# A nanobody against a Telmatospirillum periplasmic heavy metal sensor

Target, the periplasmic heavy metal sensor from Telmatospirillum: MVRQQFVAATRRMREMRAPPRRRNSVRSILLAVSLGLNLFLAGWEVTQHFGPSPYSKPHPAPETVAEAIANSLPAGDADILRKAFVEKRPALQEAREEYLNELARLRSIITTEPFDRDAFDASMSRMRATRQTERLLFGDTMRDVIPRLSPQGRQAFVAAHMGGRS

Starting nanobody, numbered sequentially along the chain: QVQLQESGGGLVQAGGSLRLSCKASGITSTIRRMTWYRQAPGKERELVALITRGGITATVDSVKGRFTISRDNVQNTVYLEMNNLKPEDTAVYYCNAVSAKDRGDYWGQGTQVTVSS

This is the structural model for those sequences.
């Protein structure tokens, strides 16, 4: 029942497209969008099953990101941030190890015949959990640090890492 | 084999409190971390709070200051103290354990928390 209602709602939304605003330009844009969507959906299904994934390259370790942030701060503020991450280091290192191990397992599943869909789904779920764990530890540490920074340190942090220029 | 049993869920009024418990049994290797997750209807399971072997804790922003994770090593139990509950906290809460040795990923069956307005 829910699956059928979802399909019907999706079909309805497709039919409610906004009318074109510029005849020649809008027709070209709509055609390009339709073509791109079809190619994206086909490519998406291929990458879900067979292609290389964004998981082939690990995201930066939280401690690497933390050190880059520290290097952008006044010396006193950098010390505060570094000390906070030293306290979290054992948990961050364990979470990073788990992430790298799961990434290696995911790579093995993707390249092994026959393709084990259940192992793939489980590995994807664990990969997601390991990334959430790293982000939580990092974010919680930053949340404790930011109020302790000087006004200058907070301005430097925002300018370097929250202004959209990083 | 590690087994996890959640308890302490129930129905509570907004602004109220609950304490969830997760008792671990069958422990044959070091548990690196225990984590509380929650899943609201129609949503993906989301991380709420964690506690490591060394006692390091973290909580997500949406519950920071309201939820506190702690543990009792004698009883092999992890707690989630939930205060100032909001209707948006309504979910099934799951306990998860990550083992050091066998990379085991163990889950409880969950406990329902319902917060009425």
């Amino acid at each position: 029942m829910v699956r059928q209602q979802f399909v019907a709602a999706t079909r309805r939304m497709r039919e409610m497209r906004a009318p074109p605003r510029r005849r020649n330009s809008v027709r070209s844009i709509l055609l390009a969008v339709s073509l791109g969507l079809n190619l994206f959906l086909a490519g998406w299904e291929v990458t879900q099953h067979f292609g290389p994934s964004p998981y082939s390259k690990p995201h930066p370790a939280p401690e690497t990101v933390a050190e880059a942030i520290a290097n952008s701060l006044p010396a006193g503020d950098a010390d505060i941030l570094r000390k906070a991450f030293v306290e979290k280091r054992p948990a961050l290192q364990e979470a990073r190890e788990e992430y790298l191990n799961e990434l290696a397992r995911l790579r093995s599943i993707i390249t092994t015949e026959p393709f084990d869909r259940d192992a793939f789904d489980a590995s994807m779920s664990r990969m997601r959990a390991t990334r959430q764990t790293e982000r939580l530890l990092f974010g919680d540490t930053m949340r404790d640090v930011i109020p302790r920074l000087s006004p200058q340190g907070r301005q430097a942090f925002v300018a370097a890492h929250m202004g959209g220029r990083s | 084999q590690v087994q996890l049993q959640e308890s302490g869920g129930g129905l509570v009024q907004a602004g109220g409190s609950l304490r969830l418990s997760c008792k671990a049994s069958g422990i044959t290797s070091t548990i690196r971390r225990m984590t509380w997750y929650r899943q609201a209807p129609g949503k993906e399971r989301e991380l709420v709070a964690l506690i490591t072997r060394g006692g390091i804790t973290a909580t997500v922003d949406s519950v920071k200051g309201r939820f506190t994770i702690s543990r009792d090593n004698v009883q092999n139990t992890v707690y989630l103290e939930m205060n100032n509950l909001k209707p948006e906290d309504t979910a099934v809460y799951y306990c998860n354990a990550v083992s050091a040795k066998d990379r085991g990923d163990y889950w409880g069956q969950g406990t329902q928390v319902t917060v009425s307005s």

All structures and binding changes described here were computed, and none was observed experimentally.

## CDR3 and the acidic patch

The first candidate, R103F in the nanobody's CDR3, was predicted to bind better than the starting design. The arginine had sat close to target R105, a like charge, whereas the phenylalanine packed against target E97, E98 and N101. Trading repulsion for packing probably explained the gain. Nanobody V98 also met target E98, and nanobody D102 formed a backbone hydrogen bond with target R105, although CDR2 lost its backbone bonds to target K88 and R143. This became the current lead.

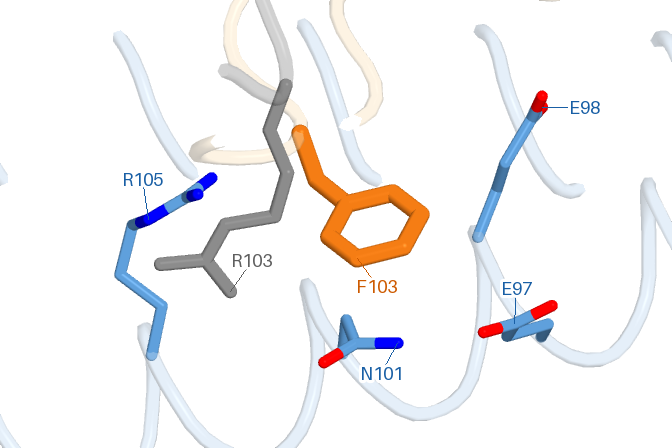
R103F beside target E97, E98, N101 and R105, with the old side chain gray, the new one orange and target residues blue. In every panel, a dashed line is a polar contact in that particular model; some don't hold up in repeat predictions, and the text doesn't count them.

R32S in CDR1 together with V98F in CDR3 was likely very detrimental to binding, relative to the current lead. R32 had formed salt bridges with target E94, E97 and E98, and the valine had rested against E98. The candidate had no reliable pose, so either the missing charge or the added bulk could have been responsible.

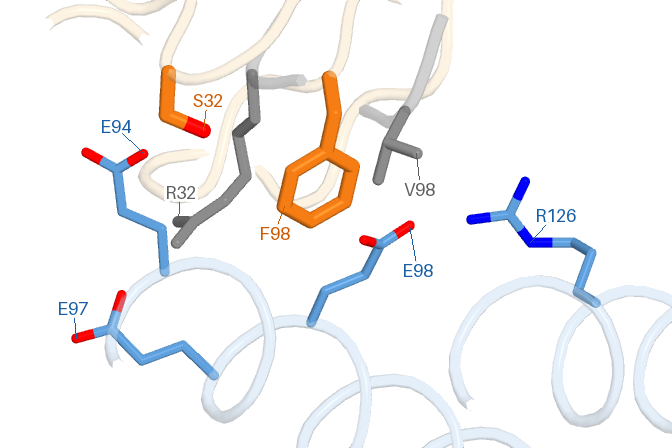
R32S and V98F with target E94, E97, E98 and R126.

It seemed that F103Y lowered predicted affinity. In a shifted pose, the tyrosine stayed on target N101 and made a backbone hydrogen bond with R105, but lost the packing on E97 and E98. The added hydroxyl may have made the ring harder to seat against those glutamates.

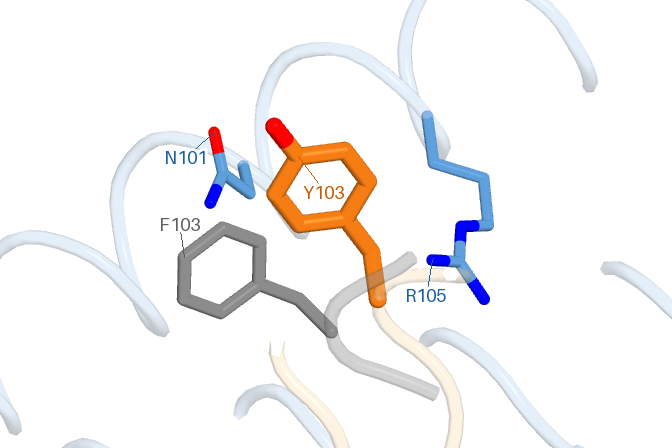
F103Y near target N101 and R105, with the old binder laid onto the new pose.

## CDR1 and CDR2 along the target helix

T52K in CDR2 was computed to be far worse than the current lead. The threonine had packed against target A91, and with lysine no dependable pose emerged. A long, charged side chain probably fitted poorly in this close approach, even with glutamates nearby.

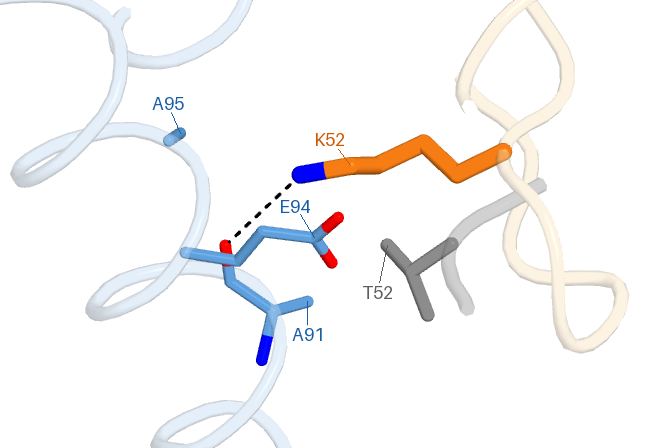
T52K with target A91, E94 and A95.

R33Y in CDR1 was likely to harm binding severely. The arginine had paired with target E98 while hydrogen bonding to and packing on T133. The tyrosine candidate could not be placed with confidence, which suggested that a neutral ring could not replace arginine's charge and flexible reach.

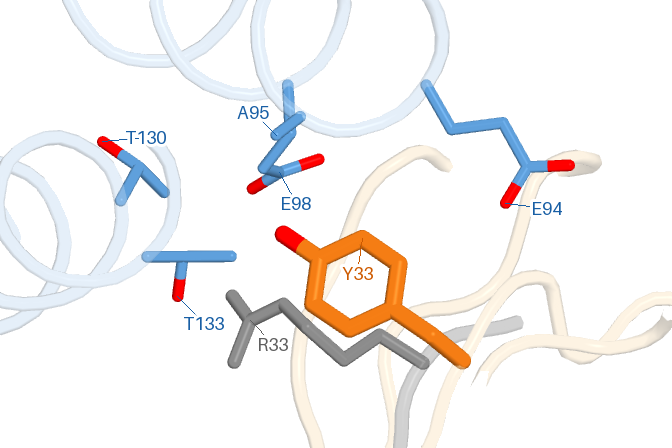
R33Y with target E94, A95, E98, T130 and T133.

R32Y in CDR1 with R53K in CDR2 appeared to leave predicted affinity far lower. R32 had engaged target E94, E97 and E98, and R53 had made a backbone hydrogen bond with E94. No trustworthy pose remained. Lysine preserved the charge at 53, making the loss of R32 the more natural suspect, but the mutations were not tested separately.

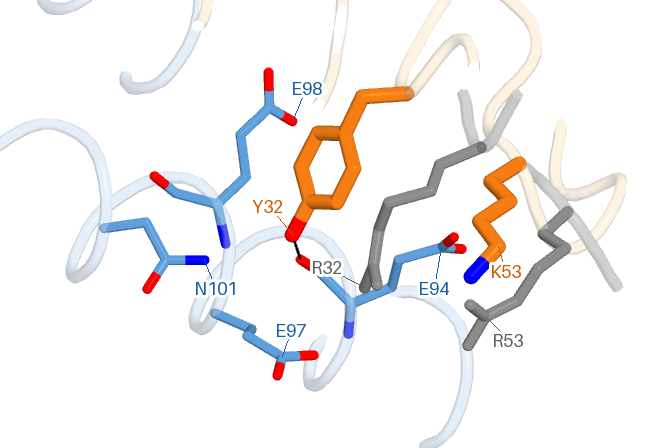
R32Y and R53K with target E94, E97, E98 and N101.

## Along the CDR3 loop

Against the current lead, A100G in CDR3 came out better in the prediction. Neither residue touched the target steadily, and the shifted pose even lost the salt bridge between nanobody R32 and target E97. The contacts did not explain the gain, though glycine may have let the loop settle differently. A100G was carried forward alongside R103F.

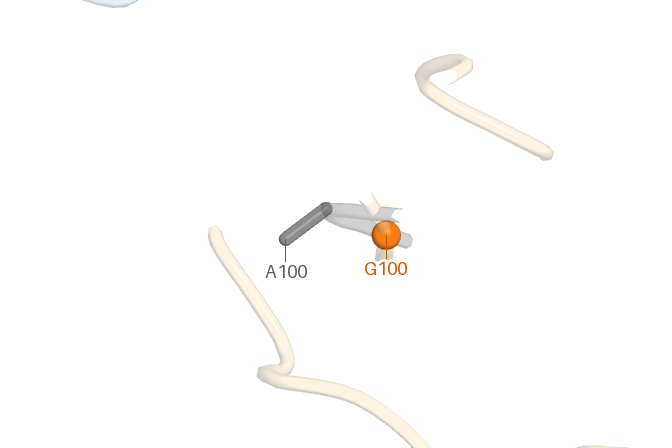
A100G, with the old binder laid onto the new pose and no target residue close enough to draw.

V98N in CDR3 was likely to be strongly detrimental to binding. The valine had packed on target E98, which the asparagine only grazed. The pose moved and nanobody R32 regained target E97, but nanobody D102 lost its backbone bond to target R105, and F103 came off E97. The small nonpolar side chain may have helped hold the loop in place.

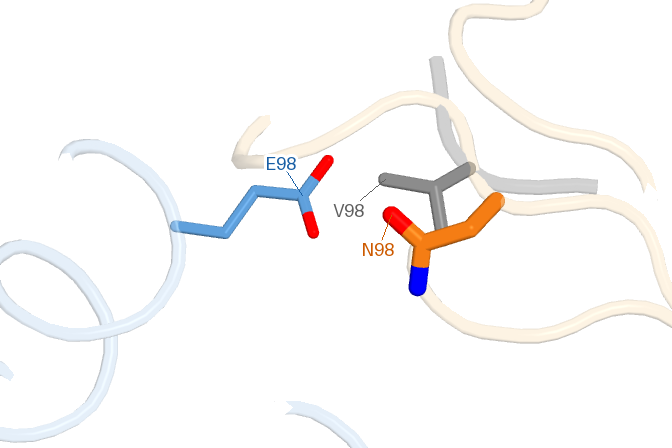
Nanobody mutation V98N beside target E98.

It seemed that T30S in CDR1 with G104D in CDR3 raised predicted affinity. Position 30 had no stable contact before or after, while the new aspartate formed a salt bridge with target R105 where glycine had made no steady contact. That pairing was the plausible source of the gain, but it was not isolated, and the pose also shifted, bringing nanobody I56 onto target P90. Both mutations joined the current lead.

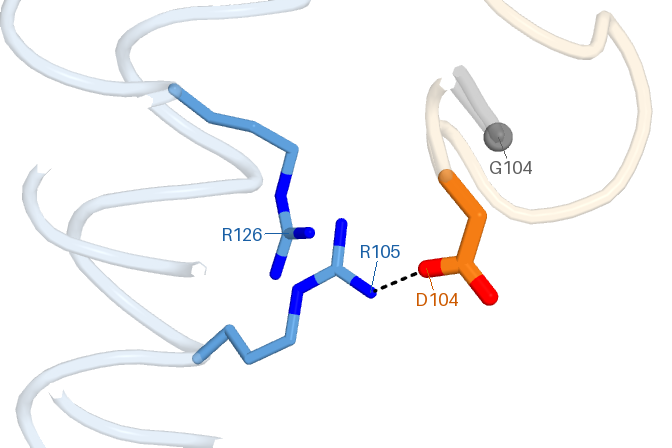
G104D with target R105 and R126.

## CDR2 and CDR3 across the helical face

T52R in CDR2 with V98L in CDR3 was predicted to be far worse than the current lead. The arginine kept threonine's contact with target A91 and reached A95, E98 and T133, while the leucine packed on E98, which valine by then only brushed. However, the pose shifted, separating nanobody I56 from target P90 and nanobody D105 from target R126. The larger side chains may have won local contacts at the expense of the overall fit.

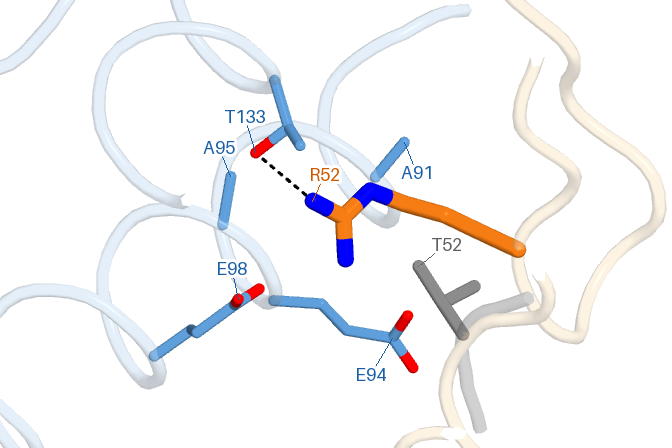
T52R with target A91, E94, A95, E98 and T133.

F103Q in CDR3 was likely very damaging to binding. The phenylalanine had lain across target E97, E98 and N101, with a backbone bond to R105. Of these partners, glutamine kept only E98, adding hydrogen bonds to its backbone and to target E102. Polar bonds, which compete with water, apparently could not make up for the ring's broad packing.

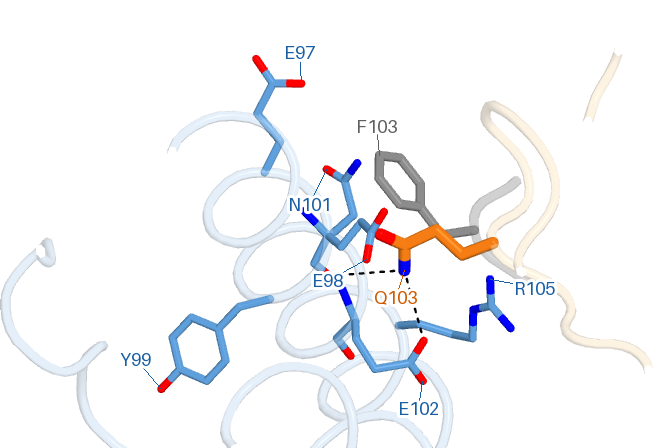
F103Q with target E97, E98, Y99, N101, E102 and R105.

L50N with T52V, both in CDR2, appeared to reduce predicted affinity sharply. The leucine had packed on target T133 and L136, whereas asparagine only hydrogen bonded to T133. Valine stayed on target A91 as threonine had, while nanobody R33 lost its packing on T133 and I56 left P90. Losing the hydrophobic contact with L136 was a likely cost, though the valine could have contributed.

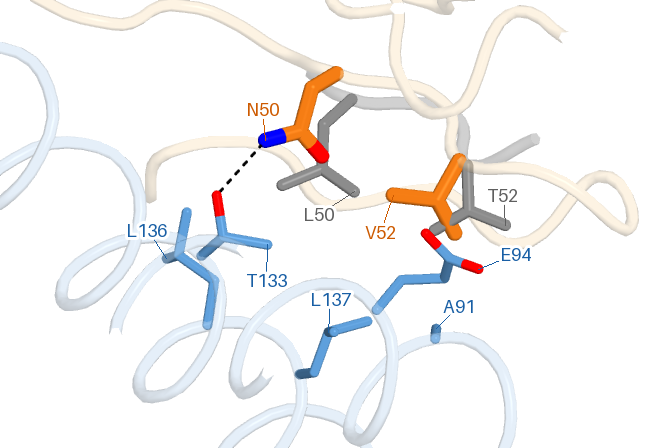
L50N and T52V with target A91, E94, T133, L136 and L137.

## Contacts at the target's arginines and A91

D105L in the nanobody's CDR3 was computed to be about equivalent to the current lead. Leucine kept the packing on target R126 but gave up aspartate's salt bridge, while framework residues Y37 and L47 gained contacts with target Q132. The bridge was perhaps dispensable, or offset by those gains. The lead kept its aspartate.

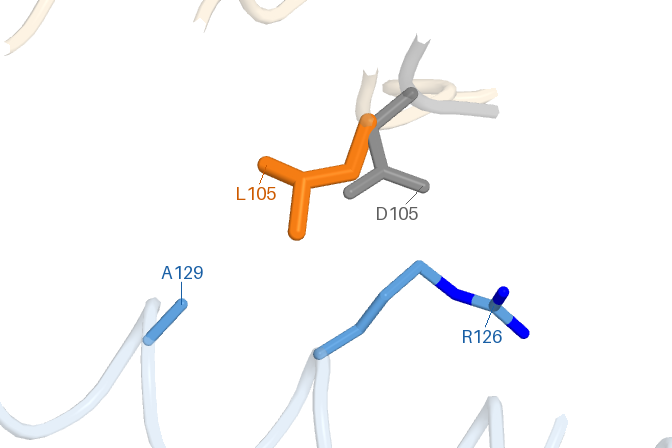
Nanobody mutation D105L with target R126 and A129.

F103R, restoring the starting residue in CDR3, was likely to weaken binding greatly. The arginine still packed on target N101 but lost E97 and E98, and again stood near the positive charge of target R105. This supported the reading that the site preferred a nonpolar ring.

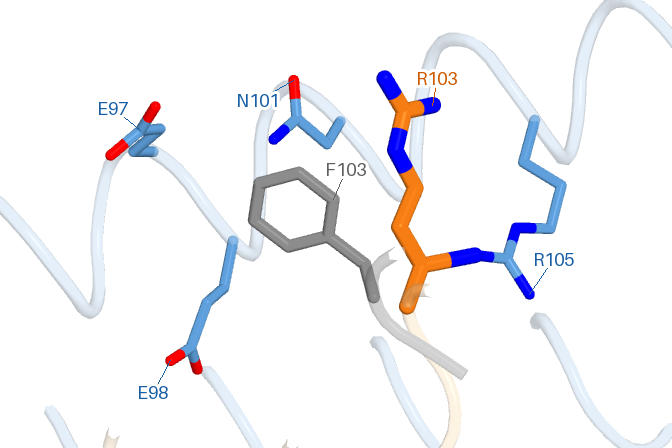
F103R with target E97, E98, N101 and R105.

It seemed that T52A in CDR2 left predicted affinity about where it was. Alanine scarcely reached target A91, on which threonine had packed, but nanobody R53 gained packing on target P90 and E94, and F103 on E94. The position evidently tolerated a smaller side chain, but the mutation was not kept.

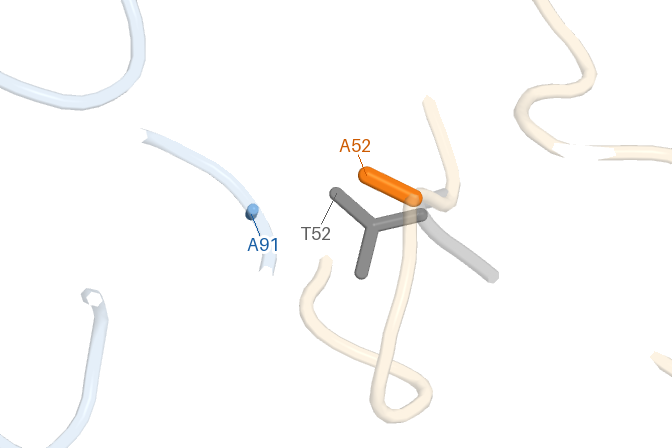
T52A near target A91, with the old binder laid onto the new pose.

## What this target wants from a binder

The best design carried T30S, A100G, R103F and G104D. It had a confidently modelled interface and was predicted to bind far better than the start.

Its sequence: QVQLQESGGGLVQAGGSLRLSCKASGITSSIRRMTWYRQAPGKERELVALITRGGITATVDSVKGRFTISRDNVQNTVYLEMNNLKPEDTAVYYCNAVSGKDFDDYWGQGTQVTVSS

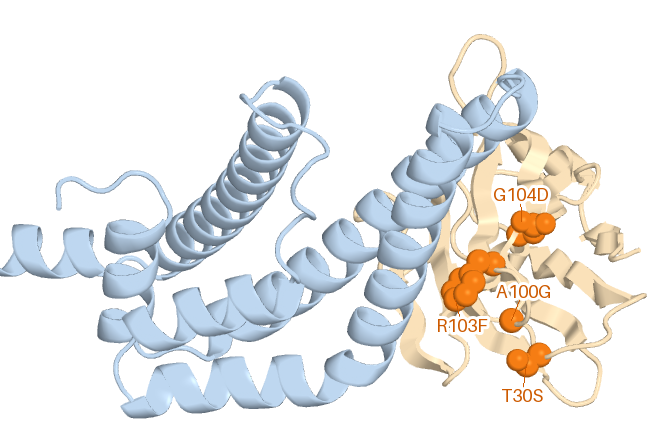
The whole final complex, with the target pale blue, the binder pale orange and side chains that differ from the start as orange spheres.

The predictions favored arginines in CDR1 facing the target's acidic helical patch: R33 against E98 and T133 and, on the evidence of paired mutations only, R32 against E97. At binder position 103 they favored phenylalanine across target E97, E98 and N101, over tyrosine, glutamine or arginine. Beside it, target R105 appeared to suit an aspartate at binder position 104, while the salt bridge to target R126 seemed optional.

The best design also covered target L136 with nonpolar L47, L50, A58 and V60, laid I56 on target K88, P90 and A91, and paired K64 with target D140, though none of these was tested alone. Compact residues were favored elsewhere in the binder: threonine or alanine at 52, valine at 98 and glycine at 100. The predictions argued against long side chains at 52, asparagine at 98, removing the CDR1 arginines, and placing positive charge beside target R105.